A minibinder for a DUF1697 protein

A glutamine in a surface loop, flanked by an isoleucine and a serine, marks the binding site on this target, a DUF1697-containing protein from Hyphomicrobiales. The binder is a helical miniprotein of 79 residues. All structures and binding changes here are computed by a model, and none is measured.

Target sequence: MTVYIALLRAVNVSGTALPMTELKSICEGLGFTDVKTYIQSGNVLFRSDEAEAKVAEKLDETLGKKFGKKPGVMVRSTQELEAIVENAPFPKAKPNFLLVLFLPEKATKDALDKMVAPDGEEAVIAGREIYVHYPIGSGKSKLKLPALKPGTSRNFNTVRKLAEMARAMEG

Starting binder: EEEERRRRERLEEEFNKLAEEILQQLYAQARDAKNIERAAEIVDRFFERRKFSPELYEILEDEVDPFLFEFKLYIEENQ

Folding the sequences together gives this model.
Amino acid sequence: MTVYIALLRAVNVSGTALPMTELKSICEGLGFTDVKTYIQSGNVLFRSDEAEAKVAEKLDETLGKKFGKKPGVMVRSTQELEAIVENAPFPKAKPNFLLVLFLPEKATKDALDKMVAPDGEEAVIAGREIYVHYPIGSGKSKLKLPALKPGTSRNFNTVRKLAEMARAMEG
Amino acid sequence: EEEERRRRERLEEEFNKLAEEILQQLYAQARDAKNIERAAEIVDRFFERRKFSPELYEILEDEVDPFLFEFKLYIEENQ
């Protein structure tokens, strides 16, 4: 069985809420085991024998039926999260000002071409992730970056915690 | 030992449920602002008025930053 981490796009920011207890029940109903959620932004860890693409599809489709629109689900393995943590650029950034954008597909080489960074934001493409350092924090940032739209972001504290939780599940 | 581990897991779930209740209340107020600067202001005042344990504070702060970020994107898409 593989340990997966699913990150849900844009939960709890619209008028449609998703309690984490409900997310856990949904995952259990899909046959995922050892289901754990972390905080309220739509982070769920579980085991499955299915391939990543199938896991993502099942969860996105079920959530899509519930909300009337598929939210977008980014899935990673323990090893992928650990690599994301180990290879992070911006070693001087405050962890809560360093965000990892998780994308459903590999970022294109031109993903940053239309970036407008009025607050000095910096970005590095790394496969299916884009690291973004927000000097004034992401919540107050005026960054324009179209590549953000299909994905979902977590700050580095959350990413490290998820990697730790996933490793603990690996035994 | 097994019972103690299960007890710790129940306590952790109760802690996360408390954090969920706090954040849902905060997010409802922030969403009603329909403006990112106003929402950030509501968040700042929320933390100024309350005292949380260091562990709870860290969790809440880590949730709020990505909430404000994704809320901004949501507002921009739904202008």
């Amino acid at each position: 069985m593989t340990v997966y981490i699913a990150l849900l796009r844009a939960v709890n920011v619209s008028g449609t809420a998703l309690p984490m207890t409900e997310l856990k029940s949904i995952c259990e109903g899909l046959g995922f085991t050892d289901v754990k959620t972390y905080i309220q932004s739509g982070n769920v860890l579980f085991r499955s024998d299915e391939a990543e693409a199938k896991v993502a599809e099942k969860l996105d489709e079920t959530l899509g039926k519930k909300f009337g629109k598929k939210p977008g689900v980014m899935v990673r393995s323990t090893q992928e999260l650990e690599a994301i943590v180990e290879n992070a650029p911006f070693p001087k950034a405050k962890p809560n000002f360093l965000l990892v954008l998780f994308l459903p597909e590999k970022a294109t080489k031109d993903a940053l071409d239309k970036m407008v960074a009025p607050d000095g934001e910096e970005a590095v493409i790394a496969g299916r992730e884009i690291y973004v350092h927000y000097p004034i924090g992401s919540g107050k940032s005026k960054l324009k970056l179209p590549a953000l739209k299909p994905g979902t972001s977590r700050n580095f504290n959350t990413v490290r915690k998820l990697a730790e939780m996933a490793r603990a599940m690996e035994g | 030992e097994e019972e103690e581990r299960r007890r710790r897991e129940r306590l952790e779930e109760e802690f996360n449920k408390l954090a969920e209740e706090i954040l849902q209340q905060l997010y409802a107020q922030a969403r009603d602002a329909k403006n990112i600067e106003r929402a950030a202001e509501i968040v700042d005042r929320f933390f100024e008025r309350r005292k949380f344990s260091p562990e709870l504070y860290e969790i809440l702060e880590d949730e709020v930053d990505p909430f404000l970020f994704e809320f901004k994107l949501y507002i921009e898409e739904n202008q």

At the start, the binder's first and third helices meet the target's loop at Ile39, Gln40 and Ser41, and a second loop around Val13. The third helix also reaches the target's Leu148, Asn155 and Asn157. Each step edits one binder residue in the running best, which is initially the starting design.

Step 1. Does the Arg31Gly variant lose affinity for the target? Prediction: yes, affinity is lost. In the binder's first helix, Arg31 hydrogen-bonds to the backbone of the target's Asn12 and rests against Val13. Glycine has no side chain for either job and tends to loosen helices. The model cannot place the variant reliably, so the cause is uncertain. Arg31 stays.

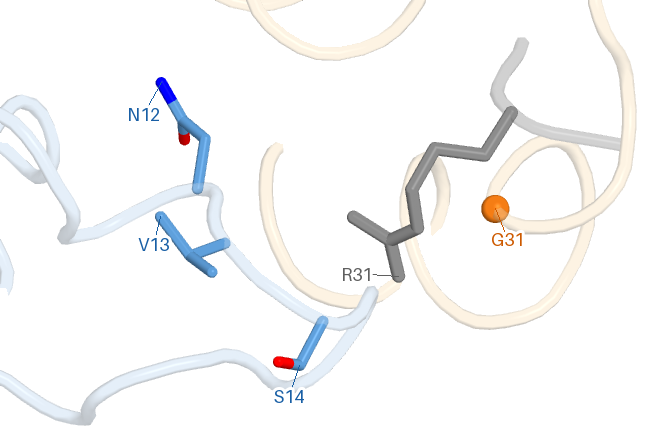
Arg31Gly beside target Asn12, Val13 and Ser14, with the old side chain in gray, the new residue in orange and target residues in blue. The close-ups each come from a single predicted structure, whose polar contacts are dashed; a bond that most other predictions lack is treated as absent in the text.

Step 2. What impact does Asp62Glu have on binding strength? Prediction: it is essentially unaffected. Asp62, in the third helix, hydrogen-bonds to the target's Asn155 and Asn157, while the longer glutamate holds only Asn157. The binder's Glu63 also lets go of target Ser41, but its Leu73 gains contact with target Leu148, which may offset the losses. The edit is not kept.

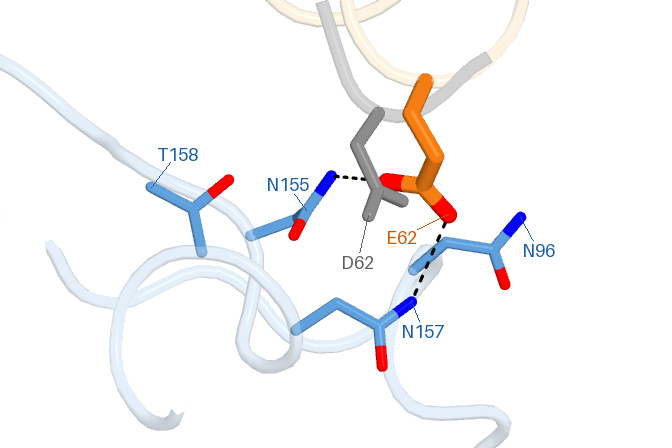
Asp62Glu with target Asn96, Asn155, Asn157 and Thr158.

Step 3. Would the Phe71His variant outcompete the running best for the target? Prediction: no, plausibly it would lose. Phe71, in the third helix, only grazes the target's Val13, so its direct contact does little to explain the result. A smaller, more polar ring might disturb the binder's own packing, but the variant's placement is too uncertain to say. Phe71 remains.

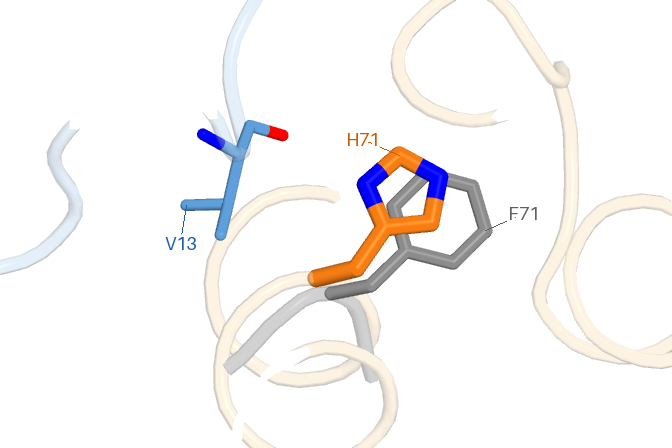
Phe71His next to target Val13.

Step 4. How does Arg31Lys affect binding to the target? Prediction: unfavourably, as binding suffers. Lysine keeps the positive charge but lacks arginine's reach and its flat, hydrogen-bonding guanidinium group. As with glycine, no trustworthy arrangement of the complex emerges. Together the two edits suggest that charge alone is not enough beside the target's Asn12 and Val13, and arginine is retained.

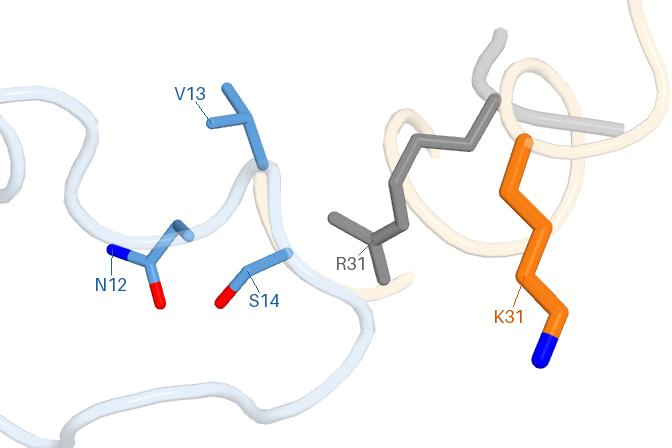
Arg31Lys with target Asn12, Val13 and Ser14.

Step 5. Does the Asp65Glu variant lose affinity? Prediction: no, affinity is preserved. Asp65, in the third helix, makes only glancing contact with the target. Glutamate reaches far enough to lie against target Gly137 and hydrogen-bond to the backbone of Ser138 and Gly139. However, the salt bridge from binder Asp44 to target Lys140 disappears, and binder Leu68 leaves Gly139. The exchange seems even, and the running best is unchanged.

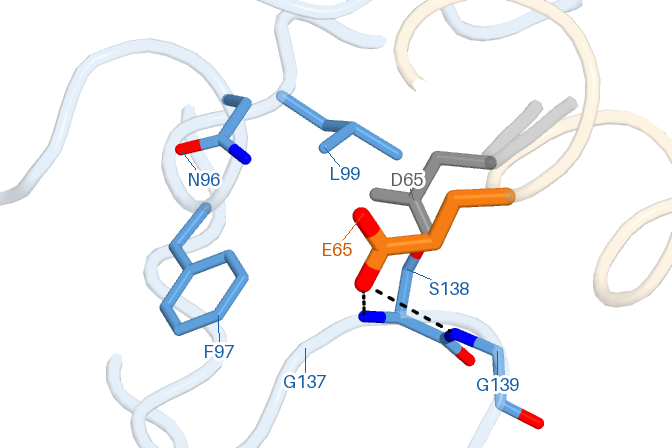
Asp65Glu near target Asn96, Gly137, Ser138 and Gly139.

Step 6. What does Tyr74Phe do to binding strength? Prediction: it makes no real difference. With or without its hydroxyl, this third-helix ring sits against the target's Val13 and Ser14, so the hydroxyl appears dispensable. Nearby, binder Phe67 picks up contact with target Asn12, while binder Arg31 slips off Val13. Tyrosine stays.

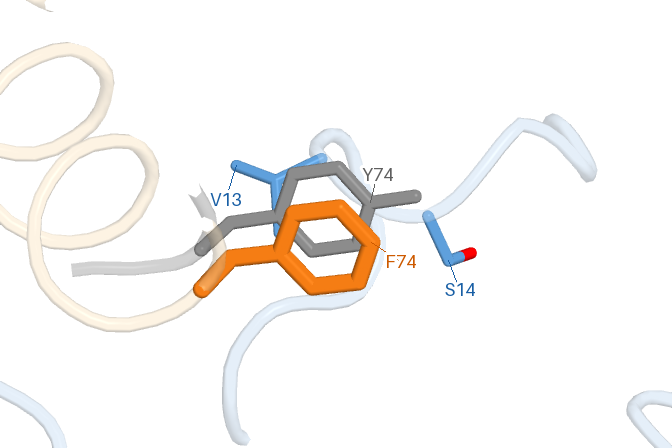
Tyr74Phe alongside target Val13 and Ser14.

Step 7. Would the Glu20Gln variant outcompete the running best? Prediction: yes, plausibly it would. Glu20, in the first helix, simply leans on the target's Gln40. Glutamine instead nestles against target Met20 and Ile39, and hydrogen-bonds to Thr37 and the Ile39 backbone. A neutral amide can donate hydrogen bonds as well as accept them, and is easier to bury than a carboxylate, which probably suits this spot. Binder Asn16 now bonds to the backbone of Thr37 and Ile39, and binder Gln24 to Gln40, although Arg31 gives up its bond to target Asn12. This variant becomes the running best.

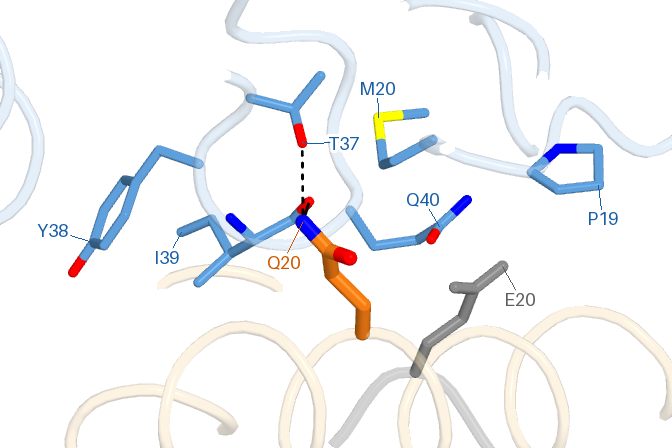
Glu20Gln with target Met20, Thr37, Ile39 and Gln40.

Step 8. What is the effect of Asn16Asp on binding? Prediction: unfavourable, with weaker binding. Asn16, a turn before Gln20 in the first helix, bonds to the backbone of the target's Thr37 and Ile39 and lies against Tyr38. Aspartate has nearly the same shape but cannot donate a hydrogen bond, which may be why it makes no lasting contact. Binder Gln20 also loses its hydrogen bonds and its contact with target Met20. The edit is dropped.

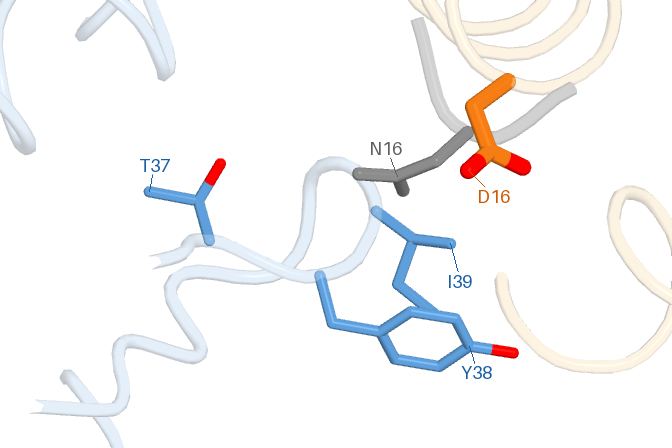
Asn16Asp beside target Thr37, Tyr38 and Ile39.

Step 9. Does the Gln24Glu variant lose affinity? Prediction: yes, it binds less tightly. Gln24, in the first helix, touches the target's Pro19 and hydrogen-bonds to Gln40, whereas glutamate merely brushes them. Across the interface, binder Phe67 loses contact with target Asn12, and binder Phe71 and Tyr74 with Val13. The neutral amide seems to help seat the binder, and it is kept.

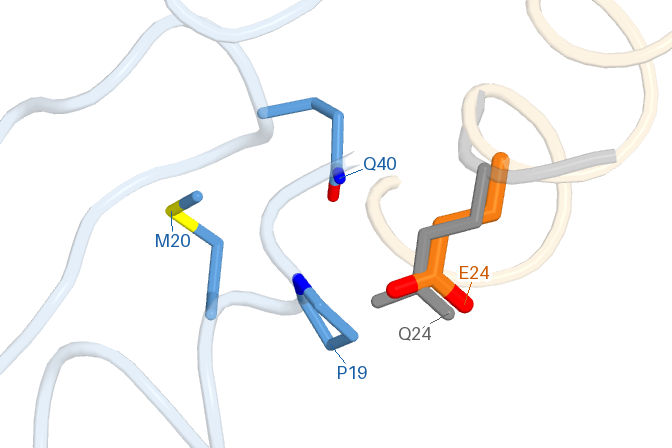
Gln24Glu with target Pro19, Met20 and Gln40.

Step 10. How does Tyr27His change binding strength? Prediction: binding strength decreases. Tyr27 extends from the first helix to touch the target's Asn12 and Gln40, linking the two loops. Histidine may be too small or too polar to fill that space, though the model finds no dependable binding position from which to judge. Tyr27 stays.

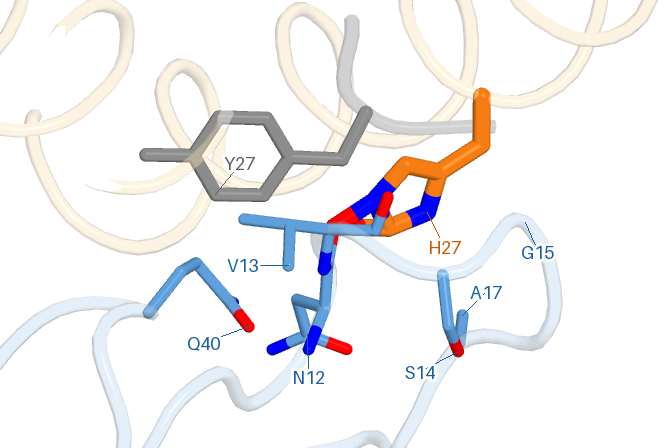
Tyr27His near target Asn12, Val13, Ser14 and Gln40.

Step 11. Would the Asn16Lys variant outcompete the running best? Prediction: no, it would probably lose. Lysine forfeits asparagine's bonds to the backbone of target Thr37 and Ile39, and only skims Tyr38. Binder Gln20 gives up its own bonds and falls back onto target Gln40, and Arg31's restored bond to target Asn12 apparently cannot compensate. With both charges disfavoured, position 16 seems to need a compact, neutral amide. Asparagine remains.

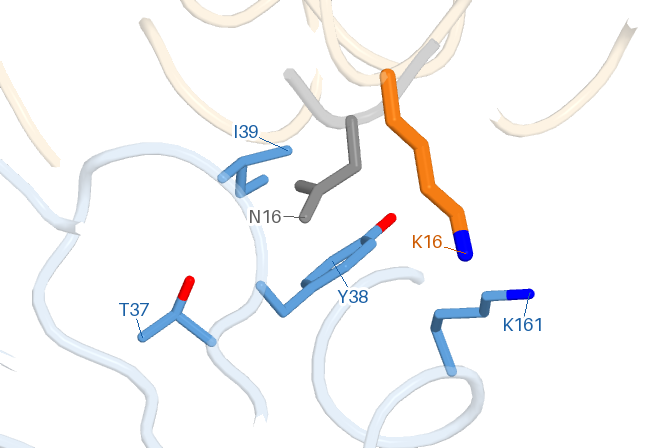
Asn16Lys with target Thr37, Tyr38, Ile39 and Lys161.

Step 12. What effect does Glu63Gln have on binding? Prediction: neutral, with binding about the same. Glu63, in the third helix, hydrogen-bonds to the backbone of the target's Gln40 and Ser41 and to the serine side chain. Glutamine keeps only the contact with Ile39, and binder Asn16 comes away from the target too. Binder Arg31 gains contacts with target Asn12 and Ser14, and binder Asp65 with Gly137, but these hardly explain why so much is lost at no evident cost. The edit is not adopted.

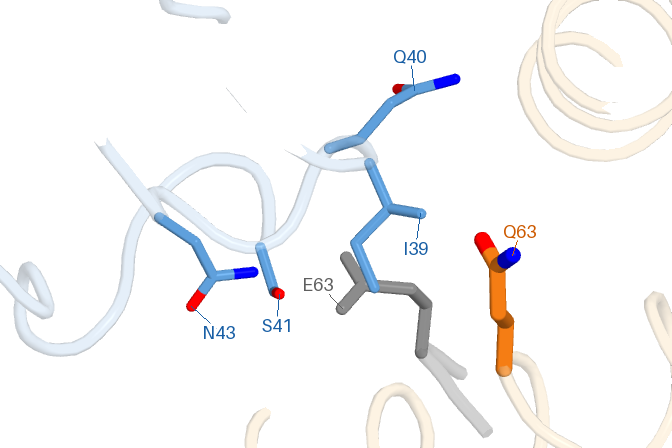
Glu63Gln beside target Ile39, Gln40, Ser41 and Asn43.

Step 13. Does the Glu63Asp variant lose affinity? Prediction: no, it gains affinity by a wide margin. Aspartate keeps glutamate's hydrogen bonds to the target's Gln40 and Ser41, and its contact with Ile39. It also lies against Gln40, and its own backbone now bonds to Ser41. The shorter, less flexible side chain probably lets the helix settle closer to the loop. Since glutamate and glutamine come out alike, length looks more decisive than charge alone. Asp63 joins Gln20 in the running best.

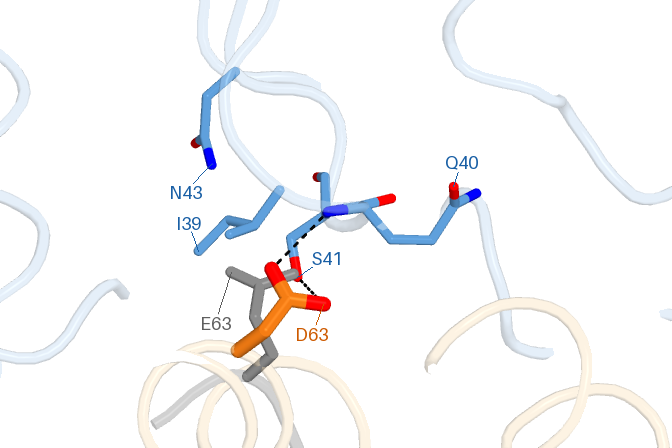
Glu63Asp with target Ile39, Gln40, Ser41 and Asn43.

Step 14. What is the impact of Glu77Asp on binding strength? Prediction: it is little changed. In the running best, Glu77, at the end of the third helix, has only faint contact with the target's Arg9 and Lys149. Aspartate forms a salt bridge with Lys149, while binder Tyr74 loses touch with target Ser14. A charge pair at the rim may add little because water competes for both partners. Glu77 stays.

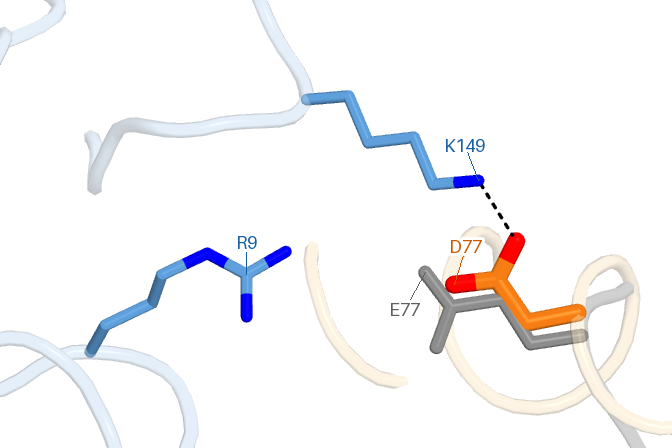
Glu77Asp near target Arg9 and Lys149.

Step 15. Would the Lys72Arg variant outcompete the running best? Prediction: plausibly not, as they look evenly matched. Lys72, in the third helix, just reaches the target's Ser141, and arginine is similarly loose against Gly139 and Ser141. Neither takes a firm hold, which would account for the tie. Lysine is retained.

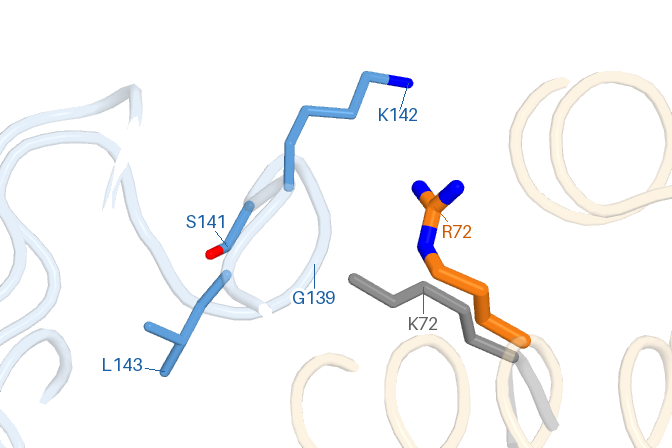
Lys72Arg beside target Gly139, Ser141, Lys142 and Leu143.

Step 16. How does Gln24Phe affect binding? Prediction: unfavourably, with a loss of binding strength. The ring spreads across the target's Ala17, Leu18, Pro19 and Gln40, and binder Arg31 also meets Ala17. Yet phenylalanine cannot make glutamine's hydrogen bond to Gln40. Glutamate lost that bond as well, so it may be worth more than the added nonpolar contact. Gln24 stays.

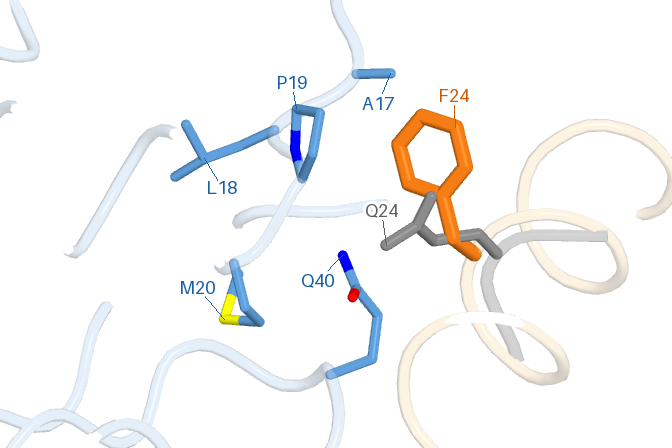
Gln24Phe with target Ala17, Leu18, Pro19 and Gln40.

The best design overall carries Glu20Gln + Glu63Asp. It is predicted to bind far better than the starting design, and the model is confident of its interface.

Final binder: EEEERRRRERLEEEFNKLAQEILQQLYAQARDAKNIERAAEIVDRFFERRKFSPELYEILEDDVDPFLFEFKLYIEENQ

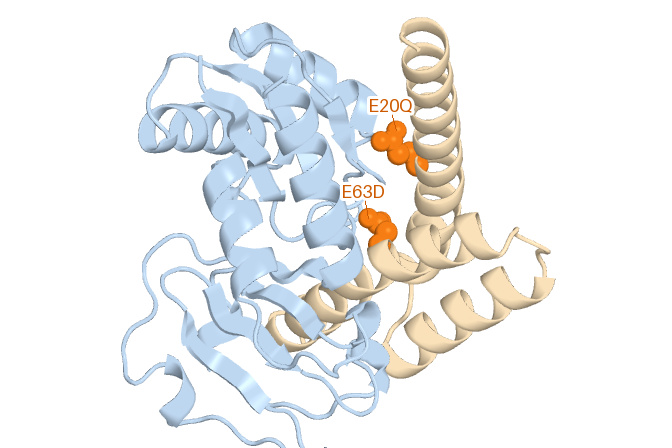
The final complex, with the target in pale blue, the binder in pale orange and the side chains that differ from the start as orange spheres.

What does this target want from a binder? The predictions favor well-fitted polar groups along the target's stretch from Thr37 to Ser41. On the third helix, that means a short aspartate at binder position 63, bonding to target Gln40 and Ser41. On the first helix, it means the neutral amides Asn16, Gln20 and Gln24. Acids are disfavoured at all three positions, as are lysine at 16 and phenylalanine at 24.

Around the target's Asn12 to Ser14, the predictions favor the binder's long Arg31 and its aromatic Tyr27 and Phe71, with either tyrosine or phenylalanine at 74. Glycine or lysine at 31, and histidine at 27 or 71, are best avoided, although the structural reasons are uncertain.

The modelled interface also pairs binder Leu23 with target Gln40, Phe67 with Asn12 and Val13, Phe69 with Leu148, Glu70 with Ala10 and Thr152, and Glu76 with Lys144, but no step tests these. At binder positions 62, 65, 72 and 77, swaps that keep the charge leave predicted binding much the same, even when they add a hydrogen bond or a salt bridge.